A minibinder for a DeoR/GlpR family regulator

The target is a DeoR/GlpR family transcriptional regulator of sugar metabolism from Actinophytocola, or possibly one domain of it. The binder is a helical protein of 75 residues.

Target sequence: MDGFERMAKAALSDLPSDGAILLDSSPAAHHVAALLPADRELIVVTNSFHVATLLSTRPKLELRLVGGQLRPGSSAVVGPWSRQALRDSFVDIAFLGADGVTPAHGASSADEEVATFNRAAVAAARRVVLLAEHTALGRAHPASFATLADVDTVVTDAGADPELLREITAAGPRTLVA

Starting design: SSEFEELNAVGELTIEIKDILFEEYGLSYKQLREAKRLLATEEGKAVLKEILKNKDPDVRAENAAAVAKIIAKIV

Backbone model:
């Protein structure tokens, strides 16, 4: 079982019984999509063609694919149309990936368009679950999208520095080590 | 490790308080984020740590609800 699958399984502890969730275009969020229980009745908002394709045949899900600009060579839909689609949207929980997580700079992405979309996703969500491999902890990329005060749960994998986990947890979110 | 476990319990209690604020007080998503920011301050964490010292879960729940009531008036 790879690290993204373990993190996705841990993140499912936050999956609501009903309502709306958002899955971003991160590898971890794609694994969450793959593991959604078959009997769960959810609205699923996503900017990922991969997630949309994976879930398109699930009869109990109401799939909402965010339109916009497809990033070349990826499944991520980004840009101003995608952010407009989220402006007045509300989800109960957002599952977001991050390329960097630090106490001082929060969650960040190596891609500015991904970060800009994720910022809109944070604003649309009641709860934010961040999925980040341990190698992303302690890294900061220029494009931040959330402070840790805005994050409810950080899910990471084995290998995380215990002192860094303590510092992240002290900044607001609870942390799960998968 | 015990500090890590305490901080995680504070985070879980924060989520519980946000749920109360959403479901019982009807706070907006923006207000819930502000509430979370208040609870993440050193003062907010100290209040939550004090709640967690009580071993009676009914008393902890009553105190969490009291904190939610105060926050609902100021956010």
């Amino acid at each position: 079982m790879d690290g993204f699958e373990r993190m996705a399984k841990a993140a499912l502890s936050d999956l609501p019984s009903d309502g709306a969730i958002l899955l971003d275009s991160s590898p971890a969020a794609h694994h969450v999509a793959a593991l959604l229980p078959a009997d769960r009745e959810l609205i699923v908002v996503t900017n990922s063609f991969h997630v949309a394709t994976l879930l398109s045949t699930r009869p109990k899900l109401e799939l909402r694919l965010v339109g916009g600009q497809l990033r070349p060579g990826s499944s991520a839909v980004v840009g101003p149309w995608s952010r407009q689609a989220l402006r007045d949207s509300f989800v109960d929980i957002a599952f977001l990936g991050a390329d960097g997580v630090t106490p001082a700079h929060g969650a960040s992405s190596a891609d500015e368009e991904v970060a800009t979309f994720n910022r809109a996703a944070v604003a649309a969500a009641r709860r934010v679950v961040l999925l980040a491999e341990h190698t992303a902890l302690g890294r900061a990329h220029p494009a931040s999208f959330a402070t840790l005060a805005d994050v409810d749960t950080v899910v990471t994998d084995a290998g995380a520095d215990p002192e860094l986990l303590r510092e992240i947890t002290a900044a607001g979110p609870r942390t799960l080590v998968a | 490790s015990s500090e890590f476990e305490e901080l995680n319990a504070v985070g879980e209690l924060t989520i519980e308080i946000k749920d109360i604020l959403f479901e019982e007080y009807g706070l907006s998503y923006k207000q819930l984020r502000e509430a979370k920011r208040l609870l993440a301050t050193e003062e907010g964490k100290a209040v939550l740590k004090e709640i967690l010292k009580n071993k009676d879960p009914d008393v902890r729940a009553e105190n969490a609800a009291a904190v939610a009531k105060i926050i609902a008036k100021i956010v």

All structures and effects described here are computed rather than measured, and real binding may differ.

The starting design engages the target mainly through its first two helices. On helix 1, binder E3, F4 and L7 lie against the target helix spanning L165 to A170, while binder N8, E12 and I15 gather around target R174. Further along, binder K18 pairs with target D152, and binder D19 and F22 meet target R126.

On helix 2, binder Y29 and L32 also touch target R126, binder R33 hydrogen-bonds to the backbone of target A123, and binder K36 and R37 reach target residues A149 to D152. From helix 3, K45 bonds to the backbone of target A170. Each variant is compared with the template, meaning the best design so far.

1. Variant N8Q has lower predicted affinity for the target. The binder's asparagine rests against target T169 and R174 and hydrogen-bonds to the T175 backbone. Glutamine, one methylene longer, keeps that bond and adds packing and hydrogen bonding with target T175, but leaves R174. The loss may outweigh these gains, although the contacts alone do not settle it.

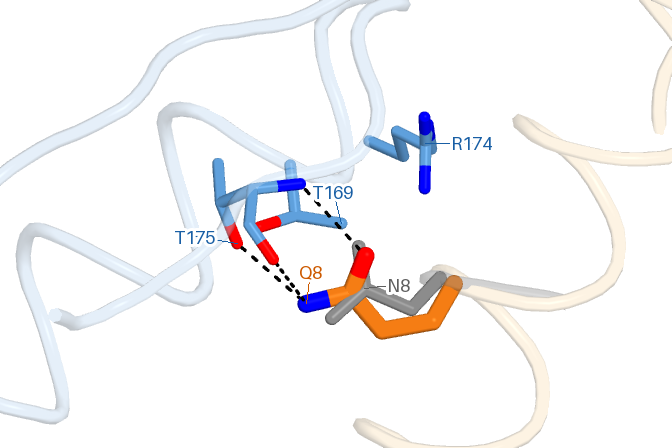
N8Q beside target T169, R174 and T175, with the old side chain in gray, the new one in orange and target residues in blue. In every panel, a dashed line is a polar contact in that particular model; some don't hold up in repeat predictions, and the text doesn't count them.

2. Applied to this binder, E3R is predicted to be detrimental to binding. The glutamate lies along target R166 and forms a salt bridge with it. Arginine puts a positive charge beside another positive charge, so attraction probably gives way to repulsion.

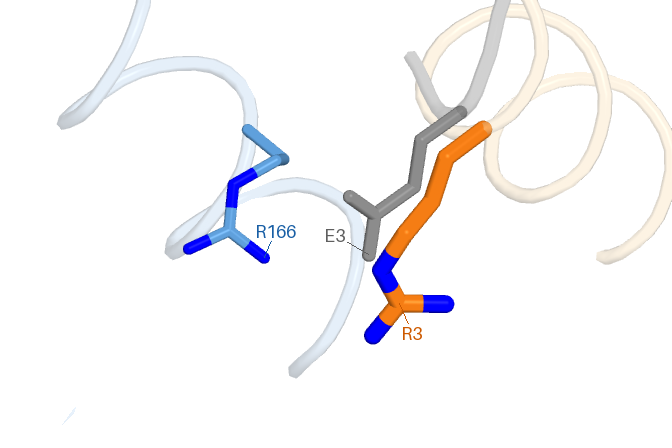
E3R beside target R166.

3. If the binder undergoes I15A, the complex is expected to form far less readily. The isoleucine on helix 1 packs against target D152 and R174, whereas alanine only grazes target R127. Even charged residues offer carbon surfaces for packing, and a methyl group appears too short to reach them.

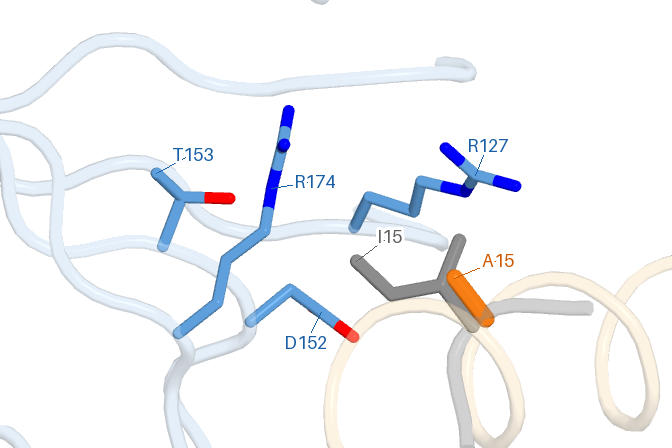
I15A among target R127, D152, T153 and R174.

4. For predicted binding, L32V is strongly detrimental. The leucine on helix 2 leans on target R126, which the shorter valine hardly reaches. Valine also branches close to the backbone and suits helices less well, so both reach and helix stability may suffer.

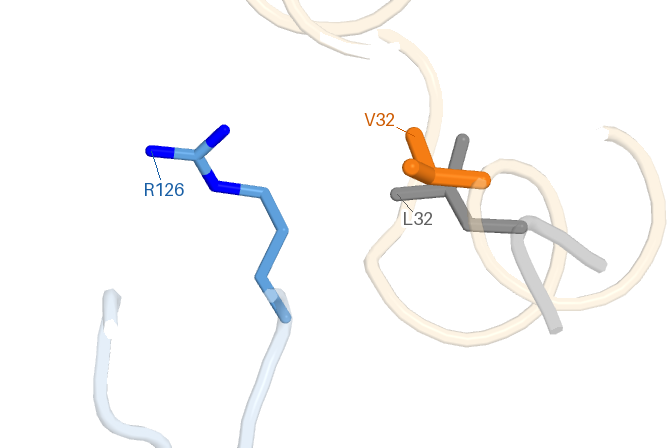
L32V near target R126.

5. With Y29L, predicted affinity improves. Tyrosine contacts target F90, V91 and A124 to R126, and hydrogen-bonds to the V91 backbone. Leucine gives up V91 but keeps the rest. Elsewhere, binder I15 gains target R127 and binder F22 gains target F90, while binder L32 eases away from target R126. The smaller side chain may let the helices settle more favorably. This variant becomes the template.

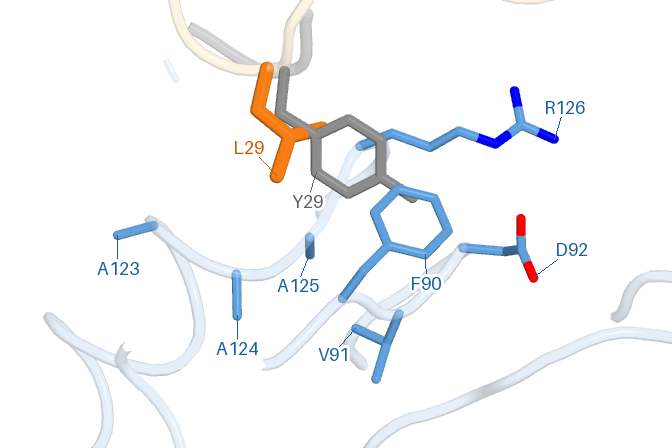
Y29L with target F90 to D92 and A123 to R126.

6. Applied to the new template, N8Q is predicted to weaken binding. Glutamine keeps the backbone bond to target T175, adds hydrogen bonding to that residue and packs against T169 and T175. Once again it loses target R174, which suggests that new contacts need not compensate for an existing one.

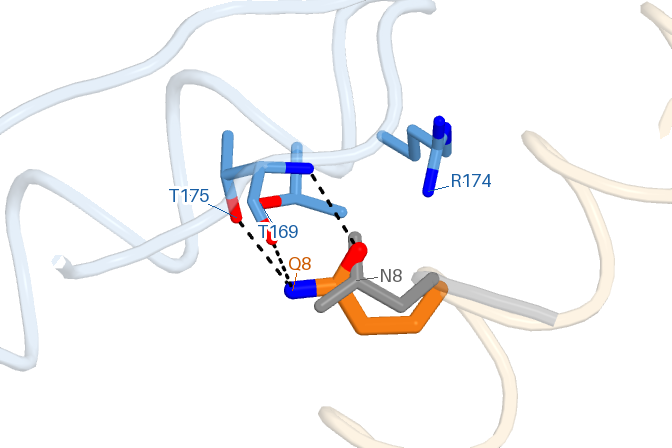
N8Q with target T169, R174 and T175.

7. If the template takes N8E, the complex is predicted to form much less readily. Glutamate hydrogen-bonds to target T175, but both the bond to its backbone and the packing against R174 disappear. Unlike an amide, a carboxylate cannot donate a hydrogen bond, which may explain why it fares so poorly. A new salt bridge from binder D19 to target R127 does not rescue it.

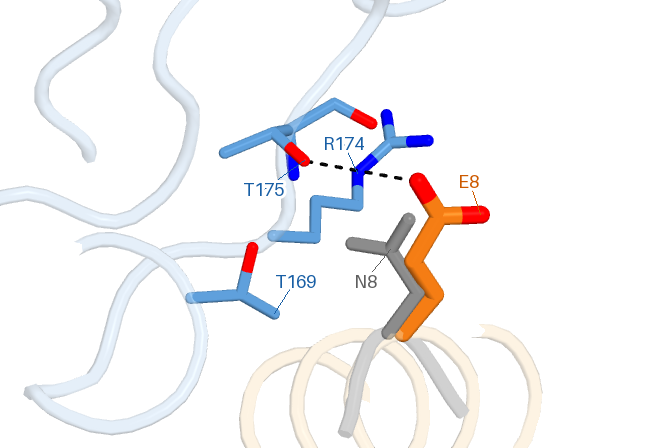
N8E beside target T169, R174 and T175.

8. For binding to the target, L7F is computed to be detrimental. Leucine and phenylalanine both sit against target T169 and A170, and binder E23 even gains a salt bridge with target R126. These contacts do not explain the decline, though the rigid ring may fit the target helix less comfortably.

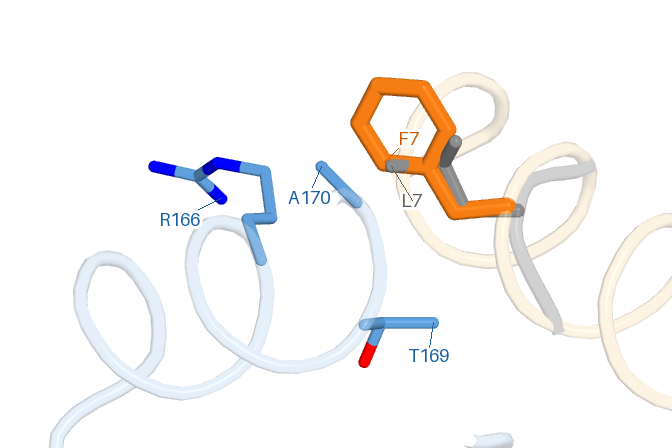
L7F near target R166, T169 and A170.

9. Variant A40V has higher predicted affinity. Alanine on helix 2 only brushes target A171, while valine packs against target G172. Glycine leaves its backbone accessible, and the larger nonpolar group plausibly covers that surface. Binder K36 also shifts, trading packing against target A149 and D152 for a salt bridge with D152 and contact with G172. The template now carries Y29L+A40V.

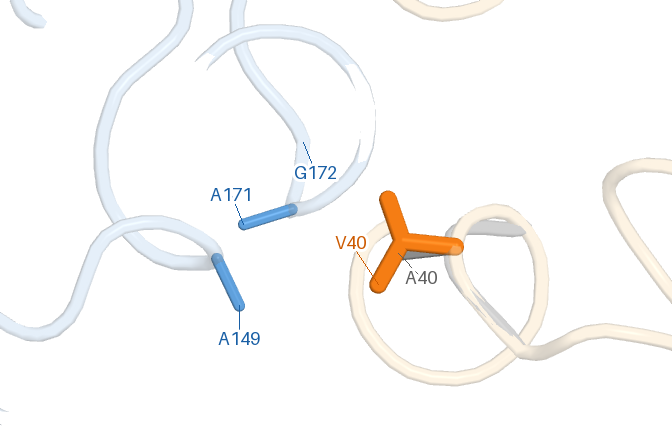
A40V near target A149, A171 and G172.

10. Applied to this template, L32F is predicted to be very harmful to binding. Leucine now makes only glancing contact with target R126, and phenylalanine restores packing there. However, binder I15 loses target R127, binder K18 loses its bond to the target R126 backbone, and binder L29 loses target A125. The ring seems to win its contact by displacing its neighbors.

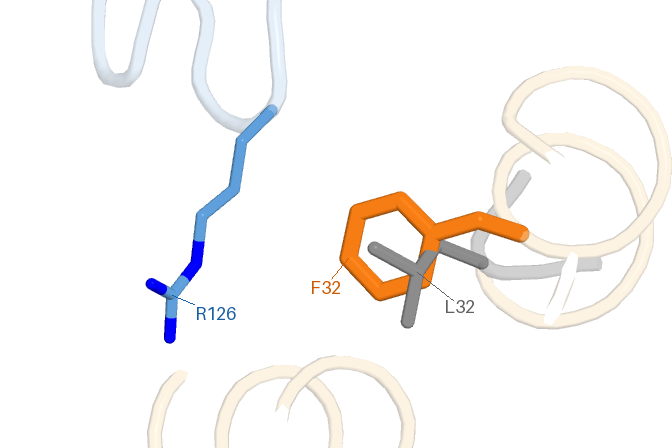
L32F beside target R126.

11. If the binder undergoes L7D, the complex is expected to form about as readily. Aspartate retains leucine's contacts with target T169 and A170, so this position apparently need not be hydrophobic. Packing of binder E3 against target R166 and of binder K36 against target G172 is lost without evident cost. The template keeps leucine.

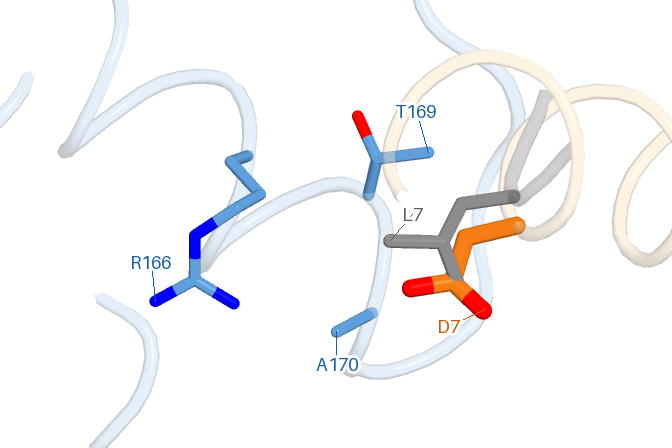
L7D near target R166, T169 and A170.

12. For modelled binding, F22E is strongly detrimental. Phenylalanine spans target F90 and R126. Glutamate stays against R126 and forms a salt bridge with it, but loses F90, while binder R33 gains a bond to the target V122 backbone. The new polar interactions, which compete with water, are probably a poor exchange for aromatic packing.

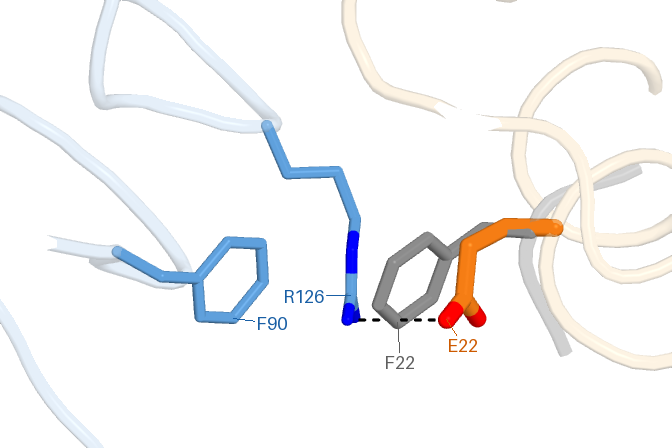
F22E beside target F90 and R126.

13. With N63K, predicted affinity is essentially maintained. The position lies on binder helix 4, where neither asparagine nor lysine makes lasting contact with the target, consistent with the neutral result. The substitution is not carried forward.

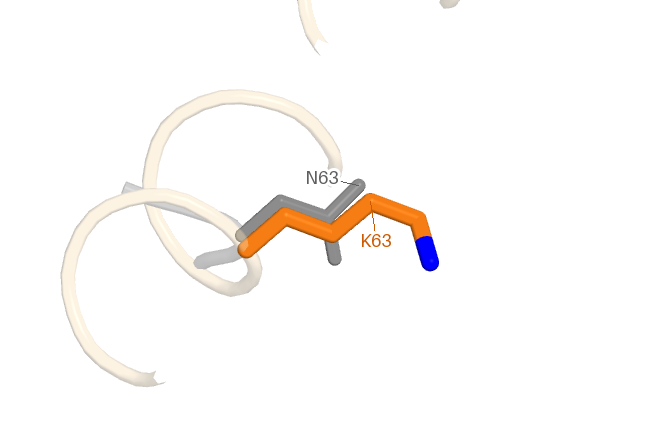
N63K, with no target residue close enough to be drawn.

14. Applied to the template, L29V is predicted to be roughly neutral. Like leucine, valine touches target F90, A124, A125 and R126, so either aliphatic side chain seems adequate for this patch. Binder R33 gains a salt bridge with target D150 as binder I15 loses target R127. Leucine stays.

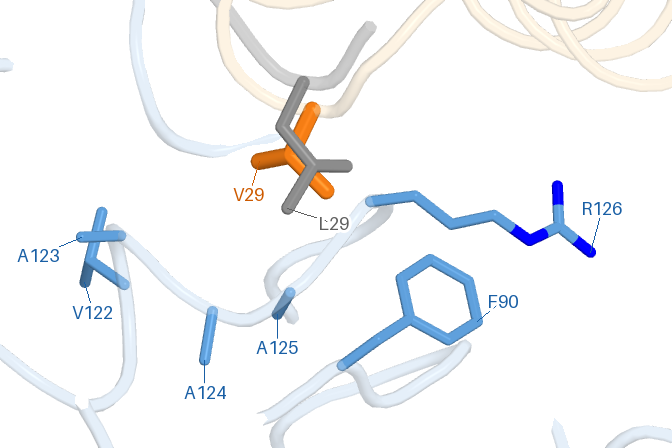
L29V with target F90 and V122 to R126.

15. If the Y29L+A40V template takes N8Q, the complex is expected to form about as readily. Glutamine makes the same contacts with target T169 and T175 as before, but now also preserves asparagine's packing against R174. Binder E3 loses its packing against target R166. Retaining R174 may be why a previously harmful substitution is tolerated here. The template is unchanged.

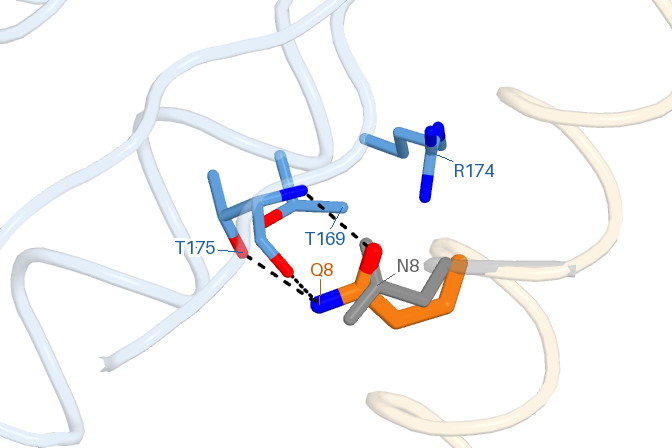
N8Q near target T169, R174 and T175.

16. For binding to the target, R33Y is predicted to be about neutral. In this template the arginine only skims target V122, A123, A125 and D150. Tyrosine hydrogen-bonds to the backbones of V122 and A125 and packs against V122 and D150. The contacts do not show why this closer engagement brings no benefit, and arginine is retained.

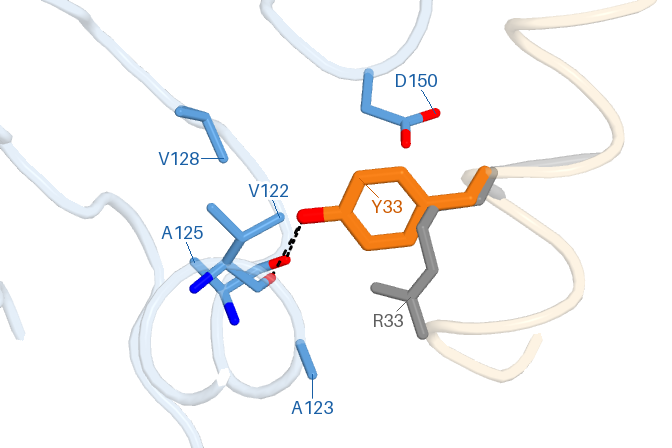
R33Y among target V122, A123, A125, V128 and D150.

The best design overall is Y29L+A40V. It is predicted to bind better than the starting design, and its interface is modelled with confidence.

Final design: SSEFEELNAVGELTIEIKDILFEEYGLSLKQLREAKRLLVTEEGKAVLKEILKNKDPDVRAENAAAVAKIIAKIV

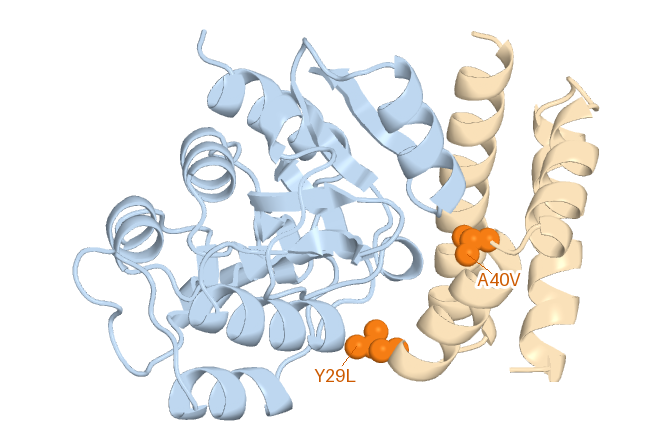
The final complex, with the target in pale blue, the binder in pale orange and the side chains changed by Y29L+A40V as orange spheres.

The predictions favor a binder that lays well-sized nonpolar side chains across this charged surface. Binder position 15 does best with isoleucine's bulk against target R127, D152 and R174, and position 22 with an aromatic ring against target F90 and R126. Leucine or valine suits position 29, valine at 40 covers target G172, and leucine at 32 is preferred over both the smaller and the larger replacement tried.

Among polar positions, the predictions favor an acid at binder position 3, facing target R166, and an amide at 8 that bonds to the target T175 backbone while staying against R174, most reliably asparagine. Binder E12, K18, D19 and K36 supply further salt bridges, though their importance is untested. Positions 7, 33 and 63 allow some freedom. The predictions argue against a positive charge at 3, a bulky ring at 7 or 32, glutamate at 8 or 22, and shortening the side chain at 15 or 32.